The target was the HicB-like antitoxin of toxin-antitoxin system domain-containing protein from Candidatus Kuenenbacteria.

Target sequence: MPYNFTKQIRVIIEKDEDGIYIASVPSLSGCHTQAKTYEKVVERIQQAAGLYLEVMRDKDQLKHLLAKREPSFLAVEDLAIRI

Starting minibinder sequence: NEEKERANLKGRLILAILFAVVEDGEVKKEIEKLREEIRKKKYKPESKVEKMILKLLRKIAKKFSKRIKEYMLEFFKKEFSPEFVEKVEKIFSQ

Here is the predicted structure of the unmutated complex.
Amino acid sequence: MPYNFTKQIRVIIEKDEDGIYIASVPSLSGCHTQAKTYEKVVERIQQAAGLYLEVMRDKDQLKHLLAKREPSFLAVEDLAIRI
Amino acid sequence: NEEKERANLKGRLILAILFAVVEDGEVKKEIEKLREEIRKKKYKPESKVEKMILKLLRKIAKKFSKRIKEYMLEFFKKEFSPEFVEKVEKIFSQ
Repeated sequence: MPYNFTKQIRVIIEKDEDGIYIASVPSLSGCHTQAKTYEKVVERIQQAAGLYLEVMRDKDQLKHLLAKREPSFLAVEDLAIRI
Repeated sequence: NEEKERANLKGRLILAILFAVVEDGEVKKEIEKLREEIRKKKYKPESKVEKMILKLLRKIAKKFSKRIKEYMLEFFKKEFSPEFVEKVEKIFSQ
């Protein structure tokens, strides 16, 4: 395919109790990676998503993914609850 | 024919995920070779794809964080048989 699509993909990055960064792509089932630094995990999840979408393009399934609407993101909040 | 395509798709997705997670250059080369074999549409029934995945996991799963193992199990439970998932759980617990 000679033309590249640019699509914004939502990535979730978390840091586990051992300090390892974990990245996942909710819209791409199974697309995830880990790294010891934030910068590396961002690089690796971009690579993972690119490889994932390459597989979907080869199977002519990319049209389905591109037509899929994603909900708007408004907020993630930590709320204090009085007990 | 649809079964062969579905098995090839699952194999290609798993290998892409593992390629992104693995840091070892020799294992990355092995993964890329397996991805190319599946891309060329060689006949690979699901049982052979499963054996390839298990072999790779035995080499690399010790470096996976607990969270990555959880993500992988969620994906495997969705796409593969309970028997395969049990084998993966065994590897992840070593």

All structures and binding effects described here were predicted by computation, and none was measured.

## Mutant 1: I17V and F75M

The I17V/F75M mutant's predicted affinity appeared lower than that of the starting design, which remained the current lead. Binder Ile17, in helix 1, had rested against target Gly30 and His32, whereas the shorter valine reached only His32. In helix 4, Met75 kept Phe75's contact with target Gly30 but lost Ser29. Thinner coverage of this target loop may have been responsible, although neither swap was tested alone.

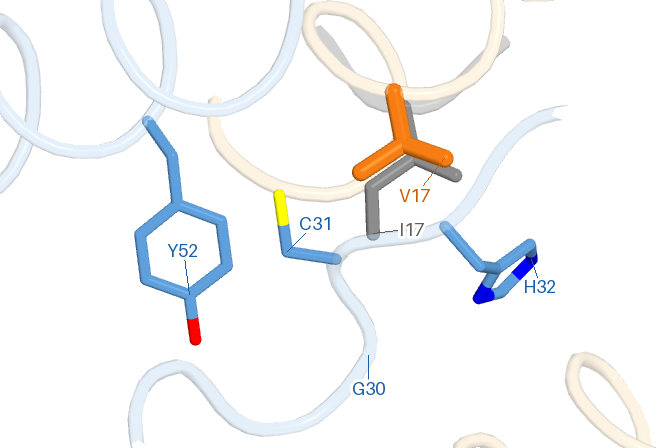
I17V near target Gly30, Cys31, His32 and Tyr52, with the old side chain gray, the new one orange and target residues blue. Here and below, any dashes link polar atoms that lie close in one sampled model; the description keeps to bonds found in a majority of the models.

## Mutant 2: V22A and I68V

Predicted affinity for the V22A/I68V mutant fell sharply, and both swaps were discarded. The backbone of binder loop residue Val22 had hydrogen-bonded to target Arg44, while Ile68 in helix 4 had lain across target Ile22, His32, Thr33 and Gln34. The mutant could not be placed reliably on the target. Since alanine retains the same backbone groups, reduced bulk at position 68 seemed the likelier cause.

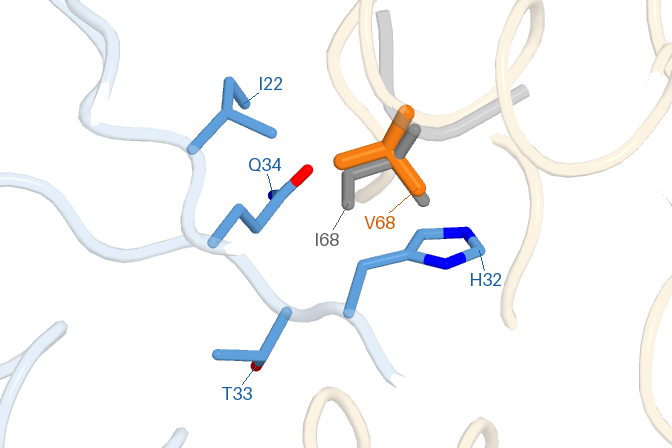
I68V beside target Ile22, His32, Thr33 and Gln34.

## Mutant 3: I17L and K63H

Carrying I17L and K63H, the binder was expected to attach about as firmly as before, and the lead was unchanged. Leu17 stayed against target Gly30 and exchanged His32 for Cys31. His63, in binder helix 3, preserved lysine's backbone hydrogen bond to target Gln34. An equally large aliphatic side chain and an intact main-chain bond apparently sufficed.

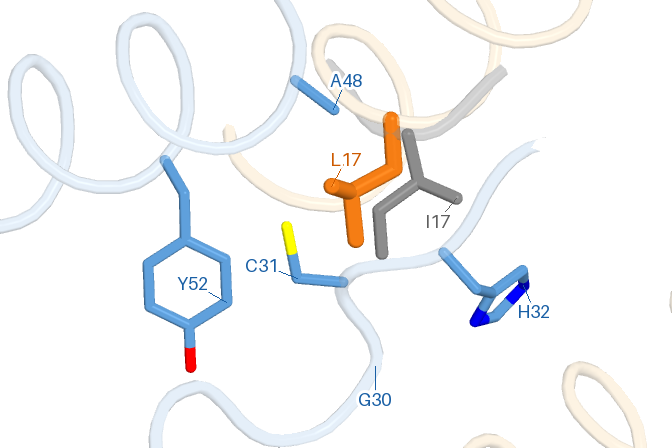
I17L among target Gly30, Cys31, His32, Ala48 and Tyr52.

## Mutant 4: E23G and R35L

With E23G and R35L, modelled binding weakened, and the pair was dropped. Binder Glu23, in a loop, had formed a salt bridge with target Arg44, and Arg35, in helix 2, another with target Glu54. Their uncharged replacements only grazed the target. Binder Tyr71 also lost its hydrogen bond to target Glu14 and its packing against Ser24. A new contact between binder Val21 and target Gln34 apparently could not offset these losses.

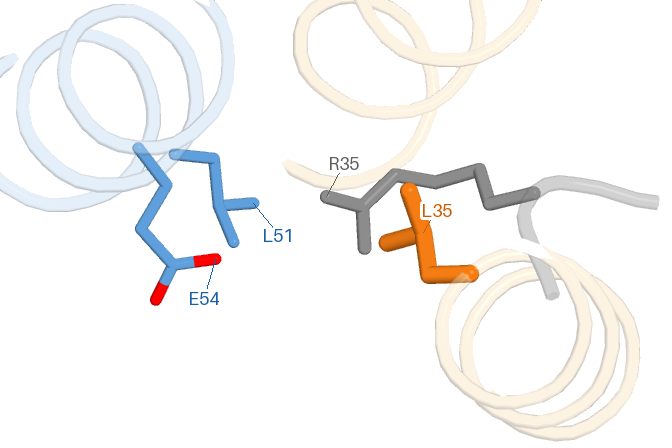
R35L near target Leu51 and Glu54.

## Mutant 5: R12D and R39Y

The computed affinity of the R12D/R39Y mutant seemed lower than the current lead's, so it was set aside. Binder Arg12 in helix 1 and Arg39 in helix 2 had both formed salt bridges with target Asp58, and Arg12 had also leaned on target Val55. No dependable structure of the complex emerged. The swaps removed both positive partners of Asp58, and the new aspartate plausibly repelled it.

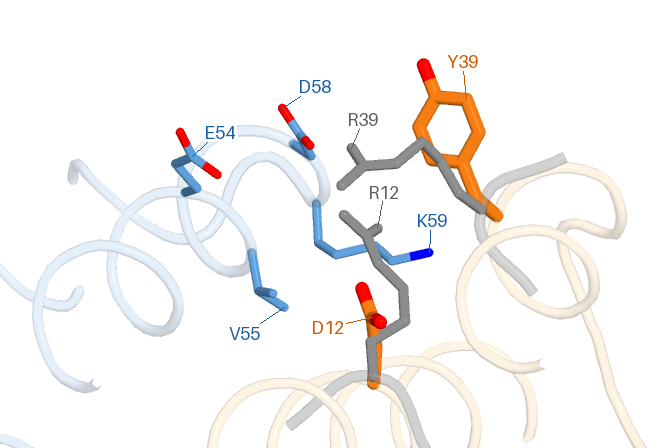
R12D and R39Y with target Glu54, Val55, Asp58 and Lys59.

## Mutant 6: E5D and R12D

Predicted affinity went down for the E5D/R12D mutant, which was not kept. Its position on the target was again uncertain. Binder Glu5, in helix 1, had only brushed target Lys59, so suspicion fell mainly on R12D. Although Arg12 sat near the like charge of Lys59, its pairing with target Asp58 probably outweighed that repulsion.

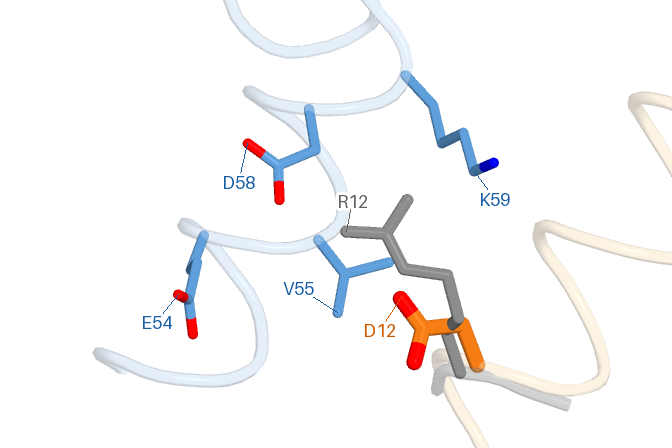
R12D beside target Glu54, Val55, Asp58 and Lys59.

## Mutant 7: K63I and F75A

Bearing K63I and F75A, the binder was predicted to attach far less firmly, and the lead stood. Binder Lys63 had bonded through its backbone to target Gln34, and Phe75 had covered target Ser29 and Gly30. Branched isoleucine might have disturbed that backbone, or alanine might have left the loop uncovered, but without a trustworthy bound structure the cause remained open.

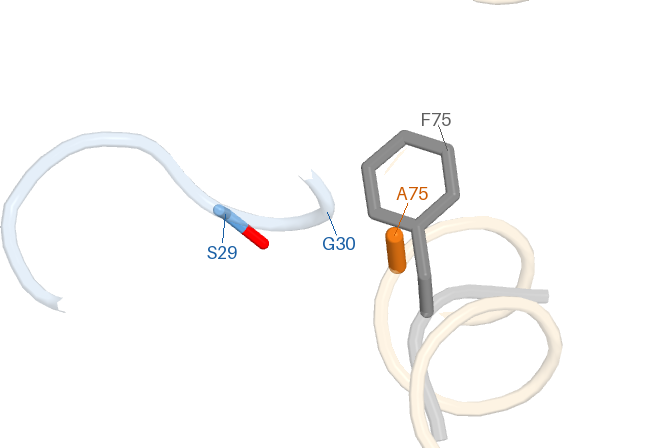
F75A next to target Ser29 and Gly30.

## Mutant 8: M72H

With M72H, predicted binding improved, and this mutant became the current lead. Met72, in binder helix 4, had simply rested against target His32. Histidine kept that contact and added a hydrogen bond, while binder Ile17 gained contact with target Cys31. The gain belonged to this single swap, perhaps because a polar ring complemented the target's histidine better than methionine did.

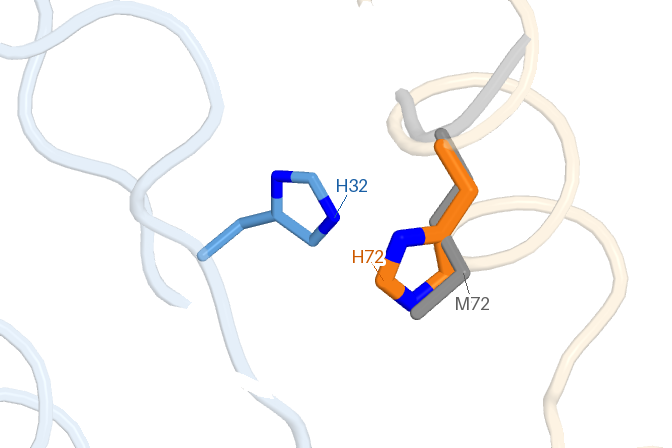
M72H facing target His32.

## Mutant 9: I68L and Y71R

The I68L/Y71R mutant's modelled affinity appeared higher than the current lead's, and both swaps were carried forward with M72H. Leu68 retained isoleucine's contacts with target His32, Thr33 and Gln34, though not Ile22. Also in helix 4, Tyr71 had hydrogen-bonded to target Glu14 and Ser24; arginine instead formed a salt bridge with Glu14 while staying against His32.

Binder Arg67 gained a salt bridge with target Glu17, and binder Ser65 met target Ile20, although His72 lost its hydrogen bond. Better charge pairing with this acidic patch was a reasonable explanation, but the two swaps could not be credited separately.

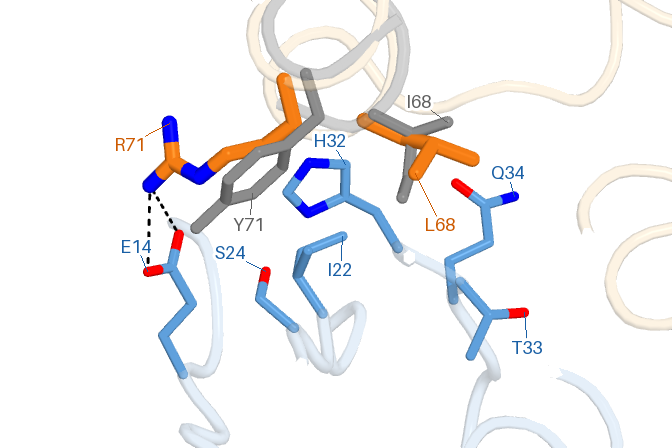
I68L and Y71R with target Glu14, Ile22, Ser24, His32, Thr33 and Gln34.

## Mutant 10: R12D and L68Q

Predicted affinity for the R12D/L68Q mutant dropped steeply, and it was rejected. As in the earlier mutants containing R12D, no reliable binding arrangement was found. Besides reversing the charge opposite target Asp58, the pair put a polar amide where binder Leu68 had covered target His32, Thr33 and Gln34. Two separate parts of the interface probably suffered at once.

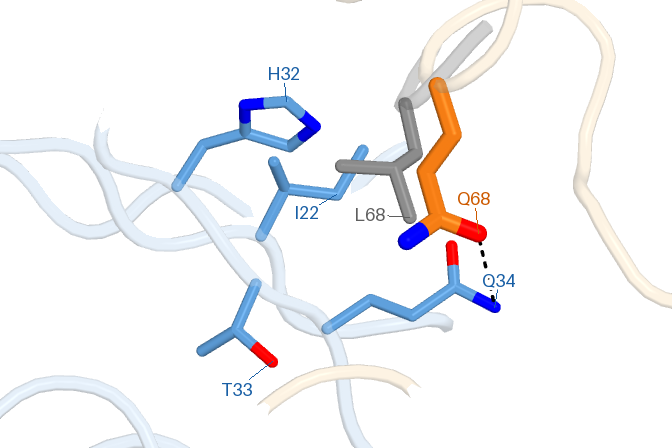
L68Q near target Ile22, His32, Thr33 and Gln34.

## Mutant 11: F75W

Carrying F75W, the binder was expected to hold the target with about equal firmness, and the swap was not adopted. Tryptophan covered target Ser29 and Gly30 as phenylalanine had, and added a hydrogen bond to Ser29. That bond may have done little more than replace one made with water.

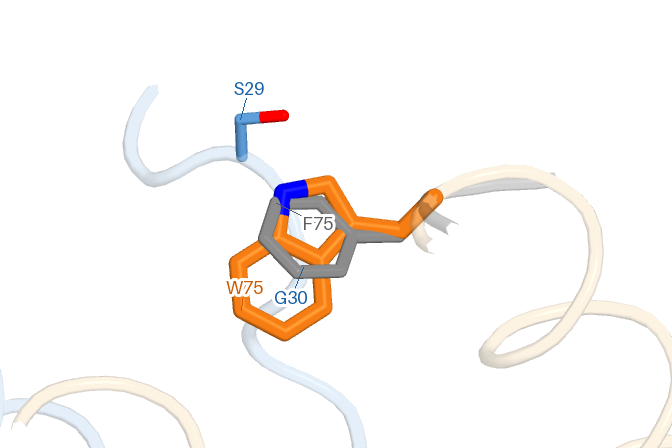
F75W beside target Ser29 and Gly30.

## Mutant 12: I17Y and H72N

With I17Y and H72N, computed binding weakened greatly, and neither swap was retained. In the current lead, Ile17 touched target Gly30, Cys31 and Tyr52, but tyrosine met only His32. Binder Ala20 also lost contact with target Gln47. Because Asn72 stayed against target His32 and even hydrogen-bonded to it, a poor fit of the bulky ring at position 17 was the more plausible cause.

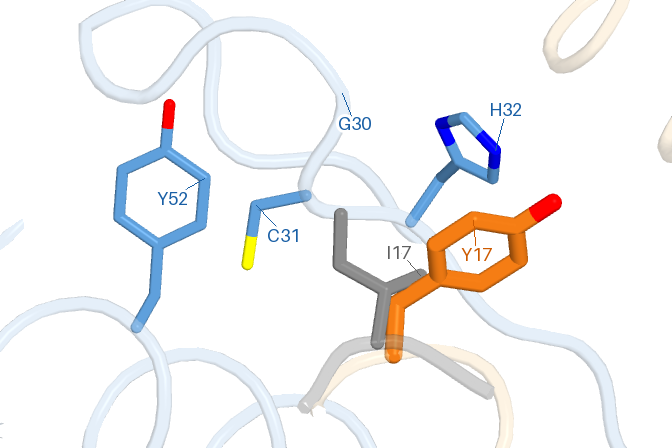
I17Y among target Gly30, Cys31, His32 and Tyr52.

## Mutant 13: F19L and A20P

The F19L/A20P mutant's predicted affinity seemingly exceeded that of the current lead, which it replaced. Both swaps lay near the end of binder helix 1. Phe19 had touched target Gln47 and Leu51, and leucine kept only Leu51. Pro20 preserved alanine's contacts with target Gln47 and Ala48 and added both packing and a backbone hydrogen bond with Arg44.

Elsewhere, binder Val21 and Glu23 lost packing against target Thr33 and Arg44, respectively. Proline usually disrupts helices, but so near the end its rigid ring may have shaped the turn to suit the target. Its contribution was not separated from that of Leu19.

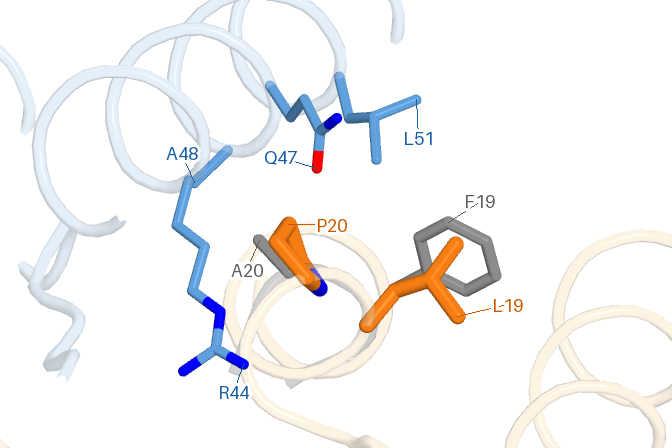
A20P and F19L with target Arg44, Gln47, Ala48 and Leu51.

## Mutant 14: L19V and F64R

Predicted affinity for the L19V/F64R mutant fell markedly, leaving the lead in place. Val19 still touched target Leu51, and binder loop residue 64 only skimmed target Gln34 before and after. Binder Leu13 and Ser65 lost contact with target Met56 and Ile20, respectively, yet binder Arg71 and His72 gained hydrogen bonds and Val21 regained target Thr33. These mixed changes did not explain so large a decline.

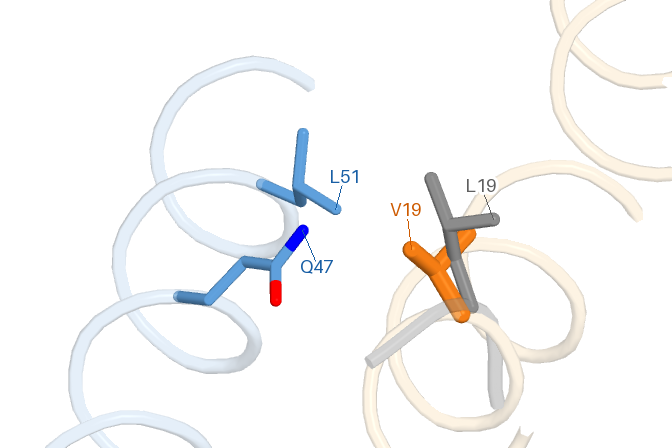
L19V near target Gln47 and Leu51.

## Mutant 15: S93A

Bearing S93A, the binder was predicted to attach about as firmly as the current lead, and serine was kept. Position 93, in binder helix 5, made no lasting contact with the target as either residue, so its hydroxyl presumably mattered little.

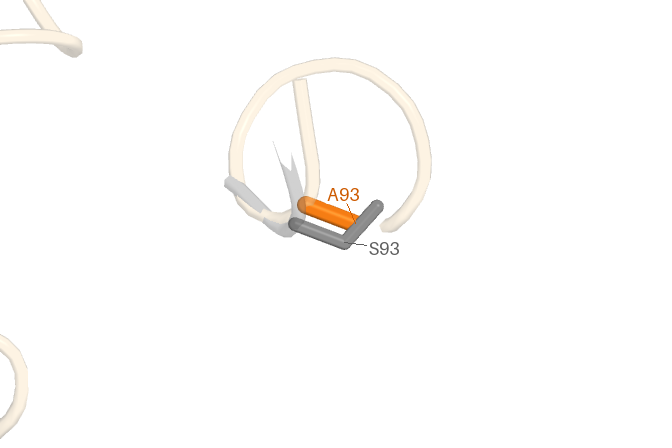
S93A, with no target residue near enough to be drawn.

## Mutant 16: A16W and I17K

With A16W and I17K, modelled binding became much weaker, and both helix 1 swaps were discarded. Trp16 extended alanine's contact with target Leu51 to Val55. Lys17 touched target Gly30 and hydrogen-bonded to its backbone, but gave up Cys31 and Tyr52. Binder Lys78 gained a hydrogen bond to target Ser29, while binder Leu13 and His72 parted from target Met56 and His32. The large indole may have wedged the surfaces apart, or lysine's charge may have been costly to bury.

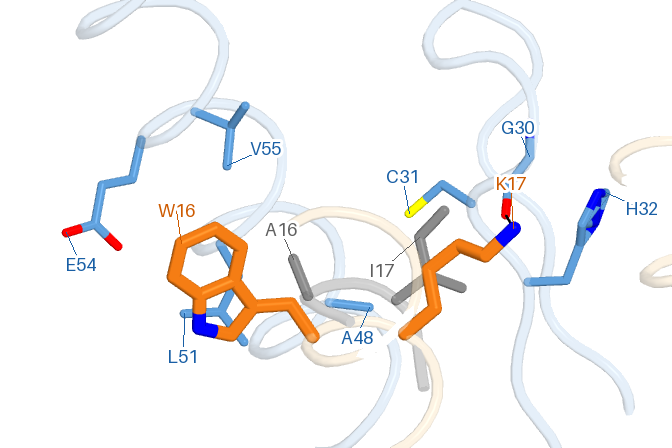
I17K and A16W with target Gly30, Cys31, His32, Leu51 and Val55.

## Mutant 17: L9F and F64T

The computed affinity of the L9F/F64T mutant appeared lower than the current lead's, and it was not pursued. In binder helix 1, Leu9 had touched only target Lys59, whereas phenylalanine also reached Val55 and Met56. Thr64 remained at the margin of target Gln34. Binder Arg71 and Lys78 gained hydrogen bonds, but Leu13 lost target Met56 and Ser65 lost target Ile20. The new ring possibly displaced existing packing, although removing Phe64 could also have mattered.

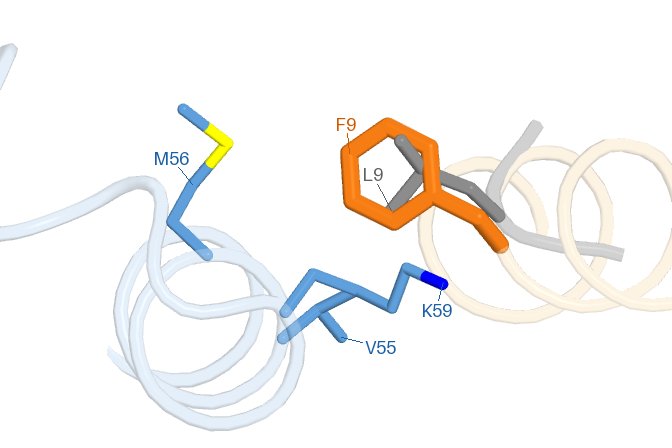
L9F beside target Val55, Met56 and Lys59.

## Mutant 18: F75S

Predicted affinity for the F75S mutant stayed about the same, and Phe75 was retained. Serine gave up the ring's contacts with target Ser29 and Gly30 and hydrogen-bonded to His32 instead. Binder Pro20 and Leu68 gained contact with target Leu51 and Ile22, respectively, and binder Arg71 gained a backbone hydrogen bond with His32. An aromatic residue thus seemed dispensable here, at least when other contacts compensated.

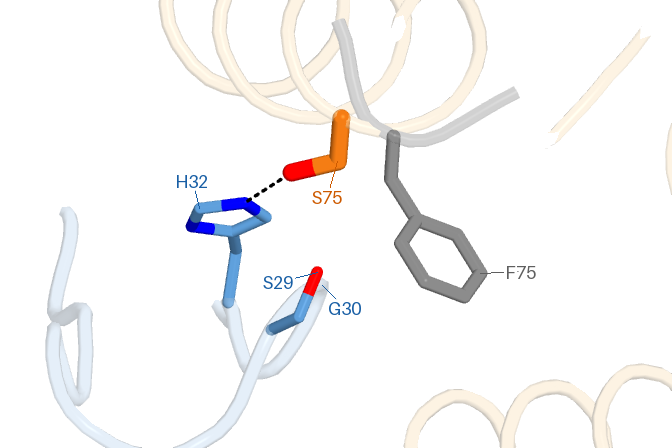
F75S near target Ser29, Gly30 and His32.

## The resulting design and the target's preferences

The best design overall was mutant 13, which combined F19L, A20P, I68L, Y71R and M72H. It was predicted to bind far better than the starting design, with a confidently modelled interface.

Final sequence: NEEKERANLKGRLILAILLPVVEDGEVKKEIEKLREEIRKKKYKPESKVEKMILKLLRKIAKKFSKRLKERHLEFFKKEFSPEFVEKVEKIFSQ

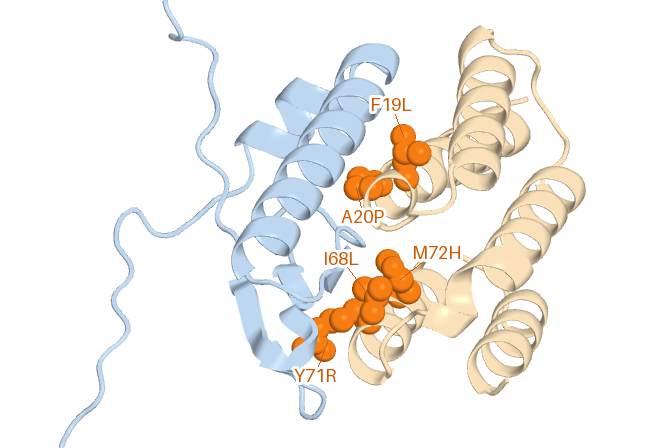
The whole final complex, with the target pale blue, the binder pale orange and side chains differing from the start as orange spheres.

Along the target's helix and neighbouring loop, the predictions favored a nonpolar face of modest bulk, made of binder Leu9, Leu13, Ala16, isoleucine or leucine at 17, and Leu19 together with Pro20. They also favored keeping the surrounding charge pairs, in which binder Arg12, Glu23 and Arg35 met target Asp58, Arg44 and Glu54, respectively. Against the target's strands, they favored binder His72 beside target His32, and Leu68 combined with Arg71, which joined Arg67 opposite target Glu14. Binder positions 63 and 65 supplied backbone hydrogen bonds to target Gln34, while position 75 accepted phenylalanine, tryptophan or serine.

The predictions disfavored aspartate at binder position 12, loss of the charges at 23 and 35, valine or glutamine at 68, and valine, tyrosine or lysine at 17. Mutants with large rings at 9 or 16, valine at 19, a replacement for Phe64, or K63I with F75A also fared poorly, sometimes despite new contacts. Because all these cautions came from paired swaps, each applied more securely to the combination tested than to any single residue.